A minibinder against the endoribonuclease YbeY

The target was YbeY from a Chloroflexota bacterium, with this sequence: MPSLANSSAAADAPARADGAACLQIQVGEGLPLPRRLGRLVDPIAAAVHDSTRMSGVVALRATDDDEMTRLNGAFAGKPGATDVLAFPSGNPDCPGDVAISLERVRSQAVAFGHGIEREFGYLLTHALLHLAGFGHGDDAEQRQMRRVEESVMAAVGLARDHKPVR

The 80-residue binder started as: MAKPVSYIEMFLIFEKAVKEGDTDQLLELVHKGEEAGLWTVRLKIKEGVFEVEASKKEAKKFVKILKNSFPGVKFEEVKE

Here is the predicted structure of the unmutated complex.
């Protein structure tokens, strides 16, 4: 008769230690982040740290298109809303901040034919890589950034099964 | 872990303070930026002048963003 009274327990992972050796994302004021998206924040931060060695605290603001229009105009000098905005701080303990439009997450998930978890995860990863110093000024930089993005997405279980256009 | 400095959050606080005419919020924002080392506000006191210097490039960009976004507000740069 099988008994599981004392199966060998997997070693408990230690609780996440406080420290500047990791990347943490603090969700600030703004729109509440739906729980299904909020669960992705820490895993994505860990995967980005593993890929880039960027560490410290990043502020994340979930927002809407009206606010993003004002932010995009002020920070990027461009009319209209955008899906994500990142602004470096110049402080290695706090690499910068990110704003993401939840309206754009929803509309782009529909347009690309995937779930909002994958769309949000991609936009957050993209913004964090910009804070880590990745660019897309030339083809080599774009390929490197996309490769790291795909590595992060795969690490958190969000790799695409289909090939949406980006 | 200390709260991160968020230029986006500071911009939104500044925007609200300007719309409401709330000078206390504007002064608080200046103080927060100074505490975080984003800019230096030099208070000339006979003794105890404290200057905290950090990278100012991003803070200079942010001040330009504020100036462009709120042209009715007067800004004076602190000399370095």
């Amino acid at each position: 008769m099988p008994s599981l009274a004392n199966s060998s327990a997997a070693a408990d992972a230690p609780a996440r230690a406080d420290g500047a050796a990791c990347l943490q994302i603090q969700v600030g004021e703004g729109l509440p982040l739906p729980r299904r998206l909020g669960r992705l924040v820490d895993p994505i931060a860990a995967a980005v740290h593993d890929s880039t060695r960027m560490s410290g605290v990043v502020a994340l603001r979930a927002t809407d298109d009206d606010e993003m229009t004002r932010l995009n105009g002020a920070f990027a000098g461009k009319p209209g809303a955008t899906d994500v905005l990142a602004f470096p701080s110049g402080n290695p303990d706090c690499p910068g901040d990110v704003a993401i439009s939840l309206e754009r997450v929803r509309s782009q998930a529909v347009a690309f034919g995937h779930g909002i978890e994958r769309e949000f995860g991609y936009l957050l990863t993209h913004a964090l890589l910009h804070l880590a110093g990745f660019g897309h000024g030339d083809d080599a930089e774009q390929r490197q950034m996309r490769r790291v993005e795909e590595s992060v997405m795969a690490a958190v279980g969000l790799a695409r099964d289909h090939k949406p256009v980006r | 872990m200390a709260k991160p400095v968020s230029y986006i959050e500071m911009f939104l606080i500044f925007e609200k303070a300007v719309k409401e005419g709330d000078t206390d919020q504007l002064l608080e924002l200046v103080h927060k930026g100074e505490e975080a080392g984003l800019w230096t506000v030099r208070l000339k006191i006979k003794e105890g002048v404290f200057e905290v210097e950090a990278s100012k490039k991003e803070a200079k960009k942010f001040v330009k963003i504020l100036k462009n976004s709120f042209p009715g507000v007067k800004f004076e740069e602190v000399k370095e």

The site combined a helical stretch of the target (Glu67, Arg70, Leu71, Ala74, Phe75), strand residues including Arg61, Phe87, Pro88 and Asp97, and a loop from Ser89 to Asn91. The binder's first helix ran from Asp97 across to Arg70, while its second lay against Phe75, Phe87 and the loop. All structures were models, and every effect on binding came from a computed interface score rather than an experiment. Mutations were always in the binder, and each mutant was built on and compared with the running best.

F11I was predicted to bind far worse. The binder's Phe11, in the first helix, had rested on the target's Leu71, Ala74 and Phe75, and with isoleucine no reliable complex could be modelled. A shorter, beta-branched side chain probably could not cover that hydrophobic patch as a ring did.

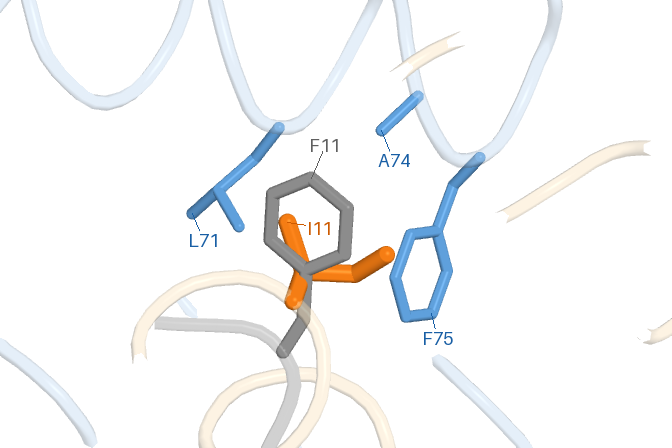
F11I beside the target's Leu71, Ala74 and Phe75, with the old side chain in gray, the new one in orange and target residues in blue. The close-ups each come from a single predicted structure, whose polar contacts are dashed; the text follows the consensus of the predictions, so the two can differ.

For E58L, in the second helix, the predicted effect was negative. Leucine met the target's Ser89 and Gly90 just as glutamate had, so the contacts did not explain the loss, though this polar loop offered little to a greasy side chain.

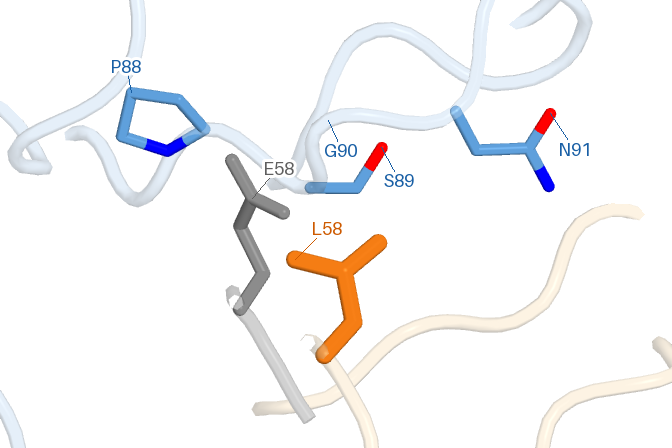
E58L with the target's Pro88 through Asn91.

K61D was predicted to be harmless, but no help. The binder's Lys61, also in the second helix, had leaned on the target's Phe87, whereas the shorter aspartate made no lasting contact. That packing seemed dispensable.

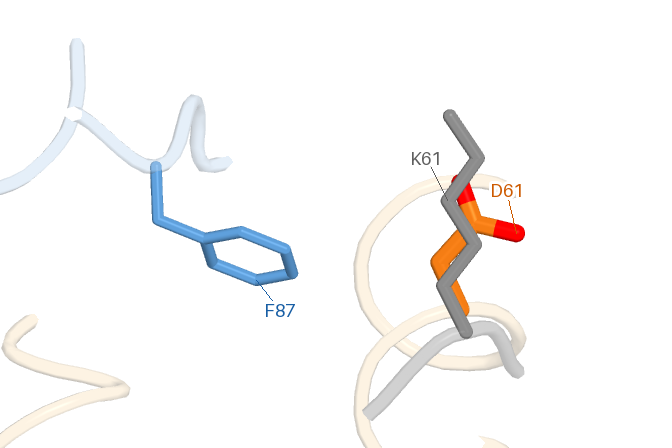
K61D with the target's Phe87.

P4Y left predicted binding about the same. In the binder's N-terminal loop, proline had touched the target's Val57 and Cys94. Tyrosine kept both, reached Ala59 and made a backbone hydrogen bond to Gln26, apparently to no advantage.

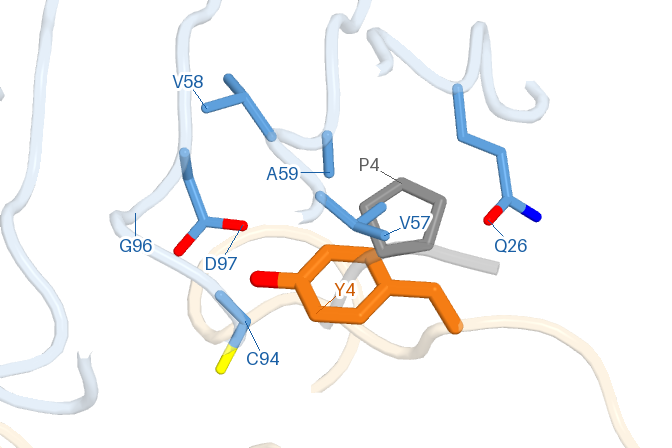
P4Y near the target's Gln26, Val57, Ala59 and Cys94, with the old binder laid onto the new pose.

Y7R, E9Y and L12K together were far inferior by the score, and gave no trustworthy pose. In the first helix, Tyr7 had packed against the target's Phe75, Phe87 and Ser89, Leu12 had lain against Arg61, Glu67 and Leu71, and Glu9 had only grazed Asp97. Charging two packing positions was a plausible cause, but no single mutation could be blamed.

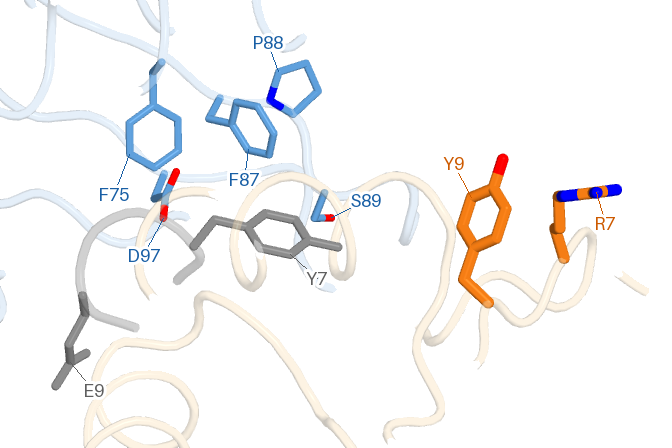
Y7R and E9Y near the target's Phe75, Phe87 and Asp97, with the mutant laid onto the earlier design's pose.

L12R alone was predicted to bind worse. Arginine formed a salt bridge with the target's Glu67, but it brought positive charge up against Arg61 and gave up leucine's contact with Leu71. The binder's Glu15 also stopped packing against the target's Arg70. The new ion pair seemingly did not cover these costs.

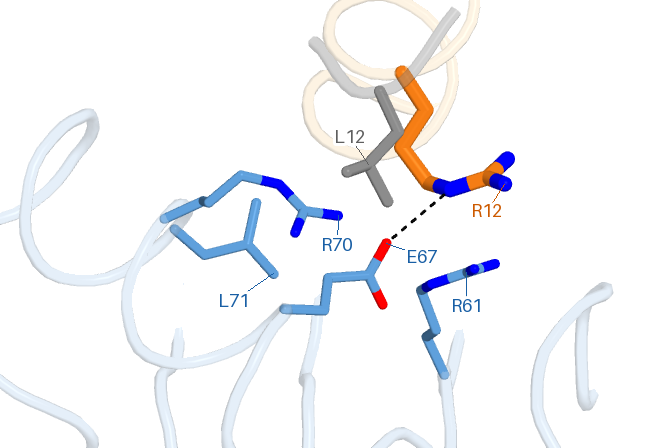
L12R with the target's Arg61, Glu67, Arg70 and Leu71.

L12S was predicted to be harmful. Serine only brushed the target's Arg61 and Glu67 and fell short of Leu71, which suggested that leucine's nonpolar bulk had been useful in this design.

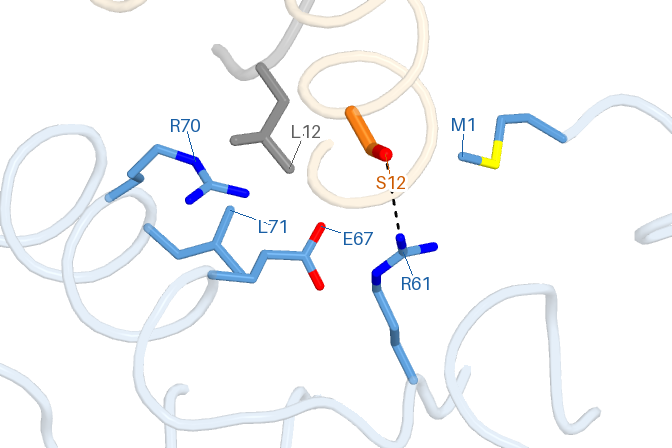
L12S with the target's Arg61, Glu67, Arg70 and Leu71.

Combining Y7K, E9K and I65Y had a strongly negative predicted effect, and the binder could not be placed with confidence. Besides putting lysines at the packed Tyr7 and the peripheral Glu9, this enlarged Ile65, which had sat in the second helix against the target's Ala74, Phe75 and Phe87. Charge near the aromatic surface or crowding could each have been responsible.

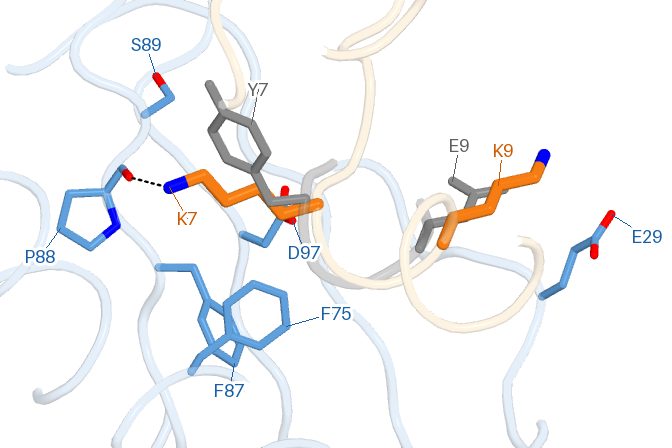
Y7K and E9K near the target's Phe75, Phe87 and Asp97.

F11Y was predicted to bind better and became the running best. Tyrosine covered the target's Leu71, Ala74 and Phe75 as phenylalanine had, consistent with this patch favoring a ring. The contacts did not show what the hydroxyl added. Indeed, the binder's Pro4 let go of the target's Cys94, and its Tyr7 of Phe75.

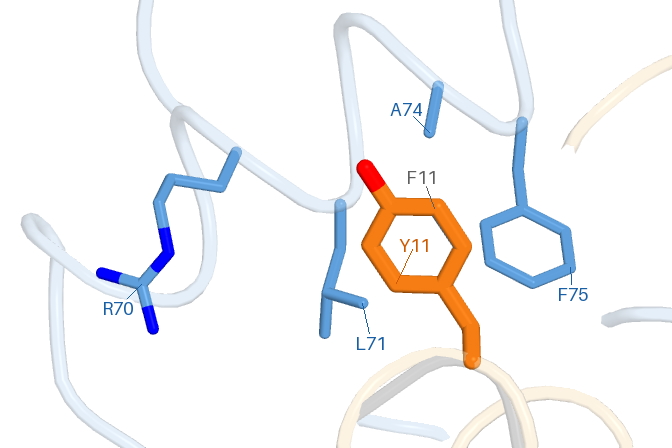
F11Y with the target's Arg70, Leu71, Ala74 and Phe75.

L12F, F14L and E53K together were superior by the score, and all three were carried forward. Phe12 kept leucine's partners on the target, Arg61, Glu67 and Leu71, perhaps covering them more fully. Position 14 stayed out of contact, while Lys53, in the binder's third strand, made a new backbone hydrogen bond to the target's Asn91. The binder's Tyr7 gained a hydrogen bond to the target's Pro88 backbone and packing against Asp97, and its Ile8 reached Arg61, although its Pro4 lost contacts. The gain could not be assigned to any one mutation.

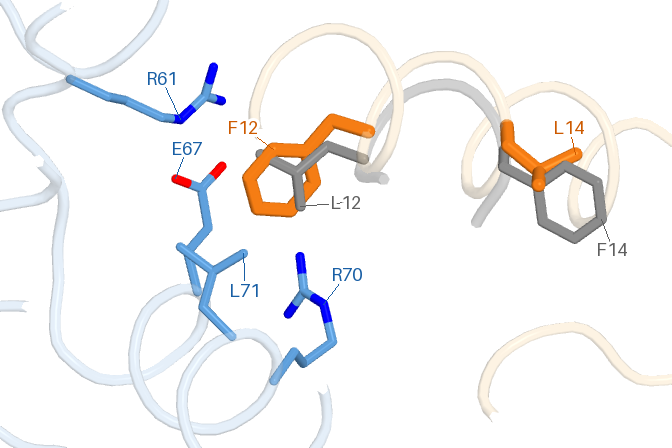
L12F and F14L with the target's Arg61, Glu67, Arg70 and Leu71.

The predicted effect of S55Y was strongly negative. Ser55, in a binder loop, had lain against the target's Gly90 and shared a backbone-to-backbone hydrogen bond with Ser89. Tyrosine held no stable contact, and the binder's Leu38 parted from the target's Asn91 too. Such a close approach of two backbones probably left no room for a large ring.

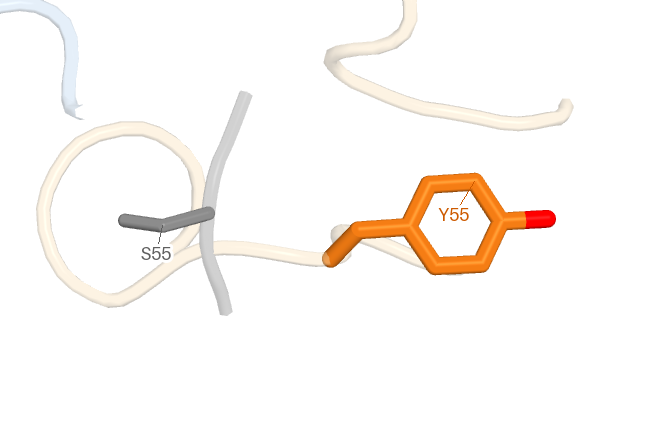
S55Y, with the old binder laid onto the new pose and no target residue close enough to be drawn.

Y7F, F12S and I65V together made little predicted difference. Phe7 kept the target's Ser89 and the backbone bond to Asp97, but lost the hydrogen bond to Pro88 and the rest of tyrosine's packing. Ser12 traded packing for a hydrogen bond to Arg61, and Val65 still met Ala74 and Phe75. The binder's Glu15 came close to the target's like-charged Glu67. Since serine at position 12 had scored worse earlier, the new bond or the other mutations may have compensated.

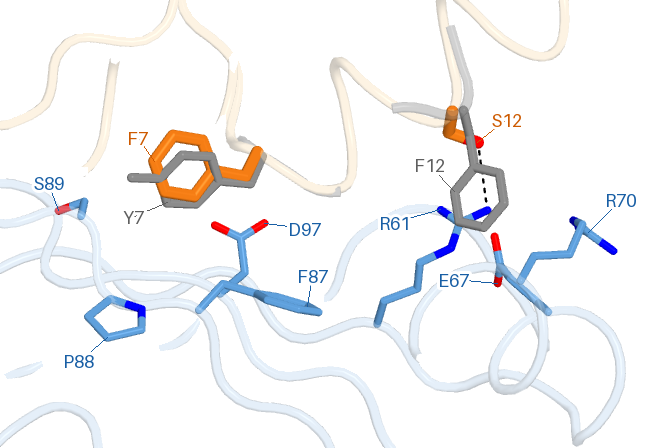
Y7F and F12S near the target's Arg61, Glu67, Phe87 and Asp97.

A mutant carrying Y7L, Y11I and I65M was predicted to bind far worse. No dependable pose remained to show the new contacts. The ring over the target's Leu71, Ala74 and Phe75 was gone, and the side chains at Phe87 and beside Ala74 had changed as well. Isoleucine at position 11 was the likeliest cause, having had the same effect alone.

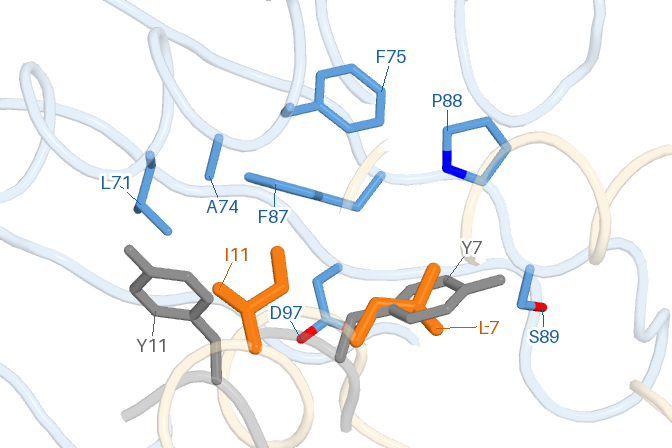
Y7L and Y11I near the target's Leu71, Ala74, Phe75 and Phe87.

F12W was far inferior by the score. Tryptophan hydrogen-bonded to the target's Glu67, kept Leu71 and reached Arg70, but left Arg61. The binder's Tyr7 meanwhile lost its packing against the target's Phe87 and Asp97 and its bond to Pro88. The larger ring may have nudged the helix out of place.

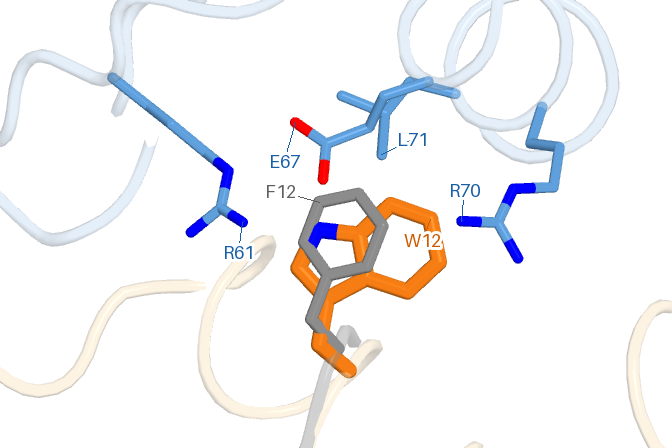
F12W with the target's Arg61, Glu67, Arg70 and Leu71.

Y7L on its own was predicted to be helpful and became the running best. Leucine kept the target's Phe87 and Ser89 and the backbone bond to Asp97, while giving up the hydrogen bond to Pro88. The binder's Ile8 shifted from the target's Arg61 and Ala99 onto Phe75. A smaller hydrophobic side chain perhaps let the helix settle better, and the result strengthened the case against isoleucine at position 11 in the earlier triple mutant.

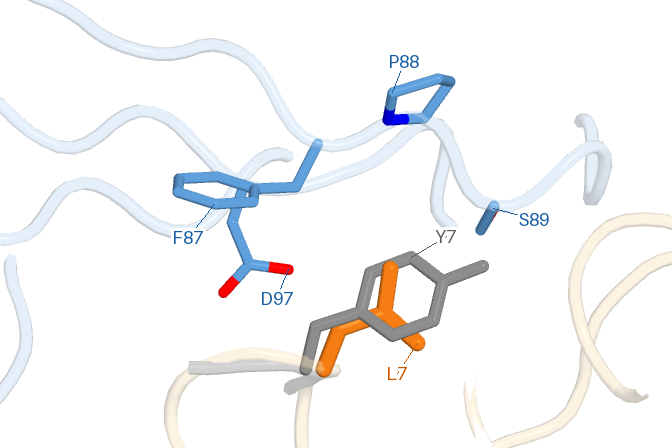
Y7L with the target's Phe87, Pro88, Ser89 and Asp97.

S69V was predicted to be very harmful. Ser69, in the second helix, had only skimmed the target's Ala74. Valine packed against it, but the binder's Leu7 came away from the target's Phe87 and Ser89, and its Ile8 from Phe75. Added bulk at this edge may have levered the binder off more valuable contacts.

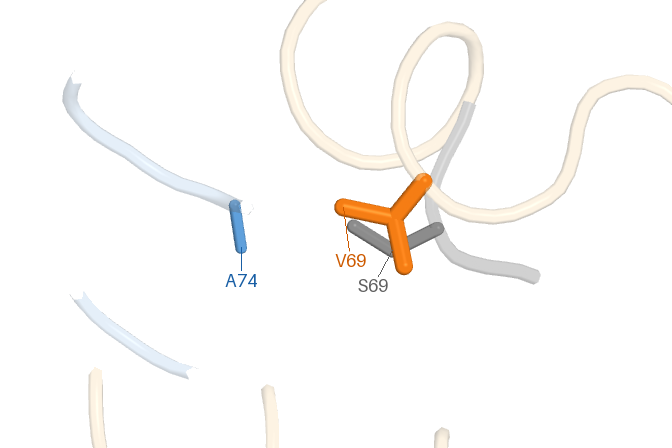
S69V with the target's Ala74.

F12W, now alongside Leu7, was predicted to bind far worse. Tryptophan again exchanged the target's Arg61 for Arg70 and a hydrogen bond to Glu67. This time no losses appeared elsewhere, pointing to a poor fit at position 12 itself.

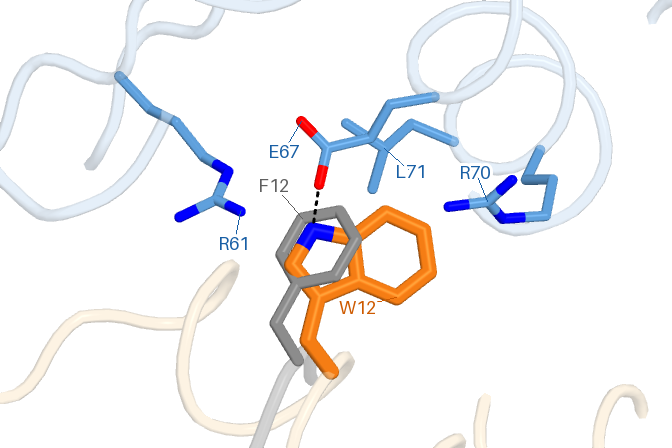
F12W with the target's Arg61, Glu67, Arg70 and Leu71.

For E15F the predicted effect was negative. The first-helix glutamate had formed a salt bridge with the target's Arg70, and phenylalanine merely packed there. The binder's Lys19 no longer sat near that like charge, but its Leu7 lost the target's Phe87. Charge pairing appeared to suit Arg70 better than a ring.

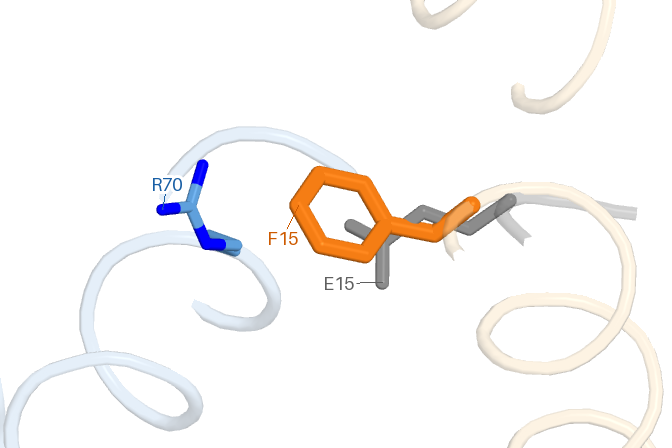
E15F with the target's Arg70.

The best design overall carried Y7L, F11Y, L12F, F14L and E53K. It had a confidently modelled interface and was predicted to bind far better than the start: MAKPVSLIEMYFILEKAVKEGDTDQLLELVHKGEEAGLWTVRLKIKEGVFEVKASKKEAKKFVKILKNSFPGVKFEEVKE

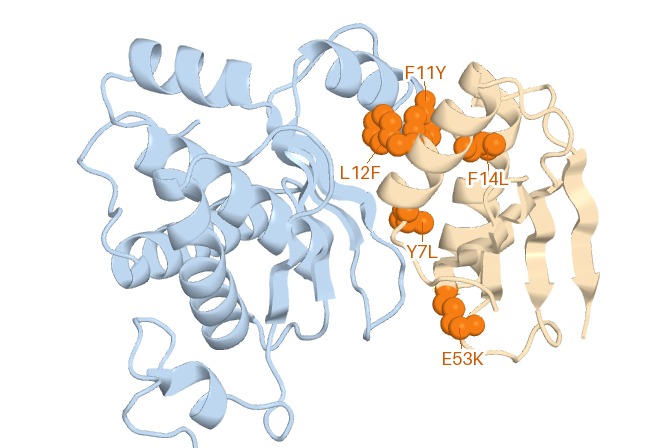
The final complex, with the target in pale blue, the binder in pale orange and the side chains that differ from the start as orange spheres.

The predictions favored a binder whose first helix laid well-sized hydrophobic side chains across this site. Position 11 wanted a ring over the target's Leu71, Ala74 and Phe75, with tyrosine ahead of phenylalanine and isoleucine strongly disfavored. Position 7 preferred leucine to tyrosine against Phe87 and Ser89, and mutants that included a positive charge there fared badly. Phenylalanine at position 12 spanned Arg61, Glu67 and Leu71, although it arrived with other mutations. Arginine and tryptophan were disfavored there, and serine was tolerated only in combination. The binder's Ile8, Phe62 and Ile65 completed the packing around the target's Phe75, but were never tested singly.

Around that core, the models retained hydrogen bonds from binder positions 6 to 8 to the target's Asp97, and favored glutamate at 15 opposite Arg70 and glutamate over leucine at 58 beside Ser89. They favored small serines at 55 and 69, where added bulk carried a large predicted cost. Positions 4 and 61 tolerated the changes tried, and an extra contact was no guarantee of better predicted binding.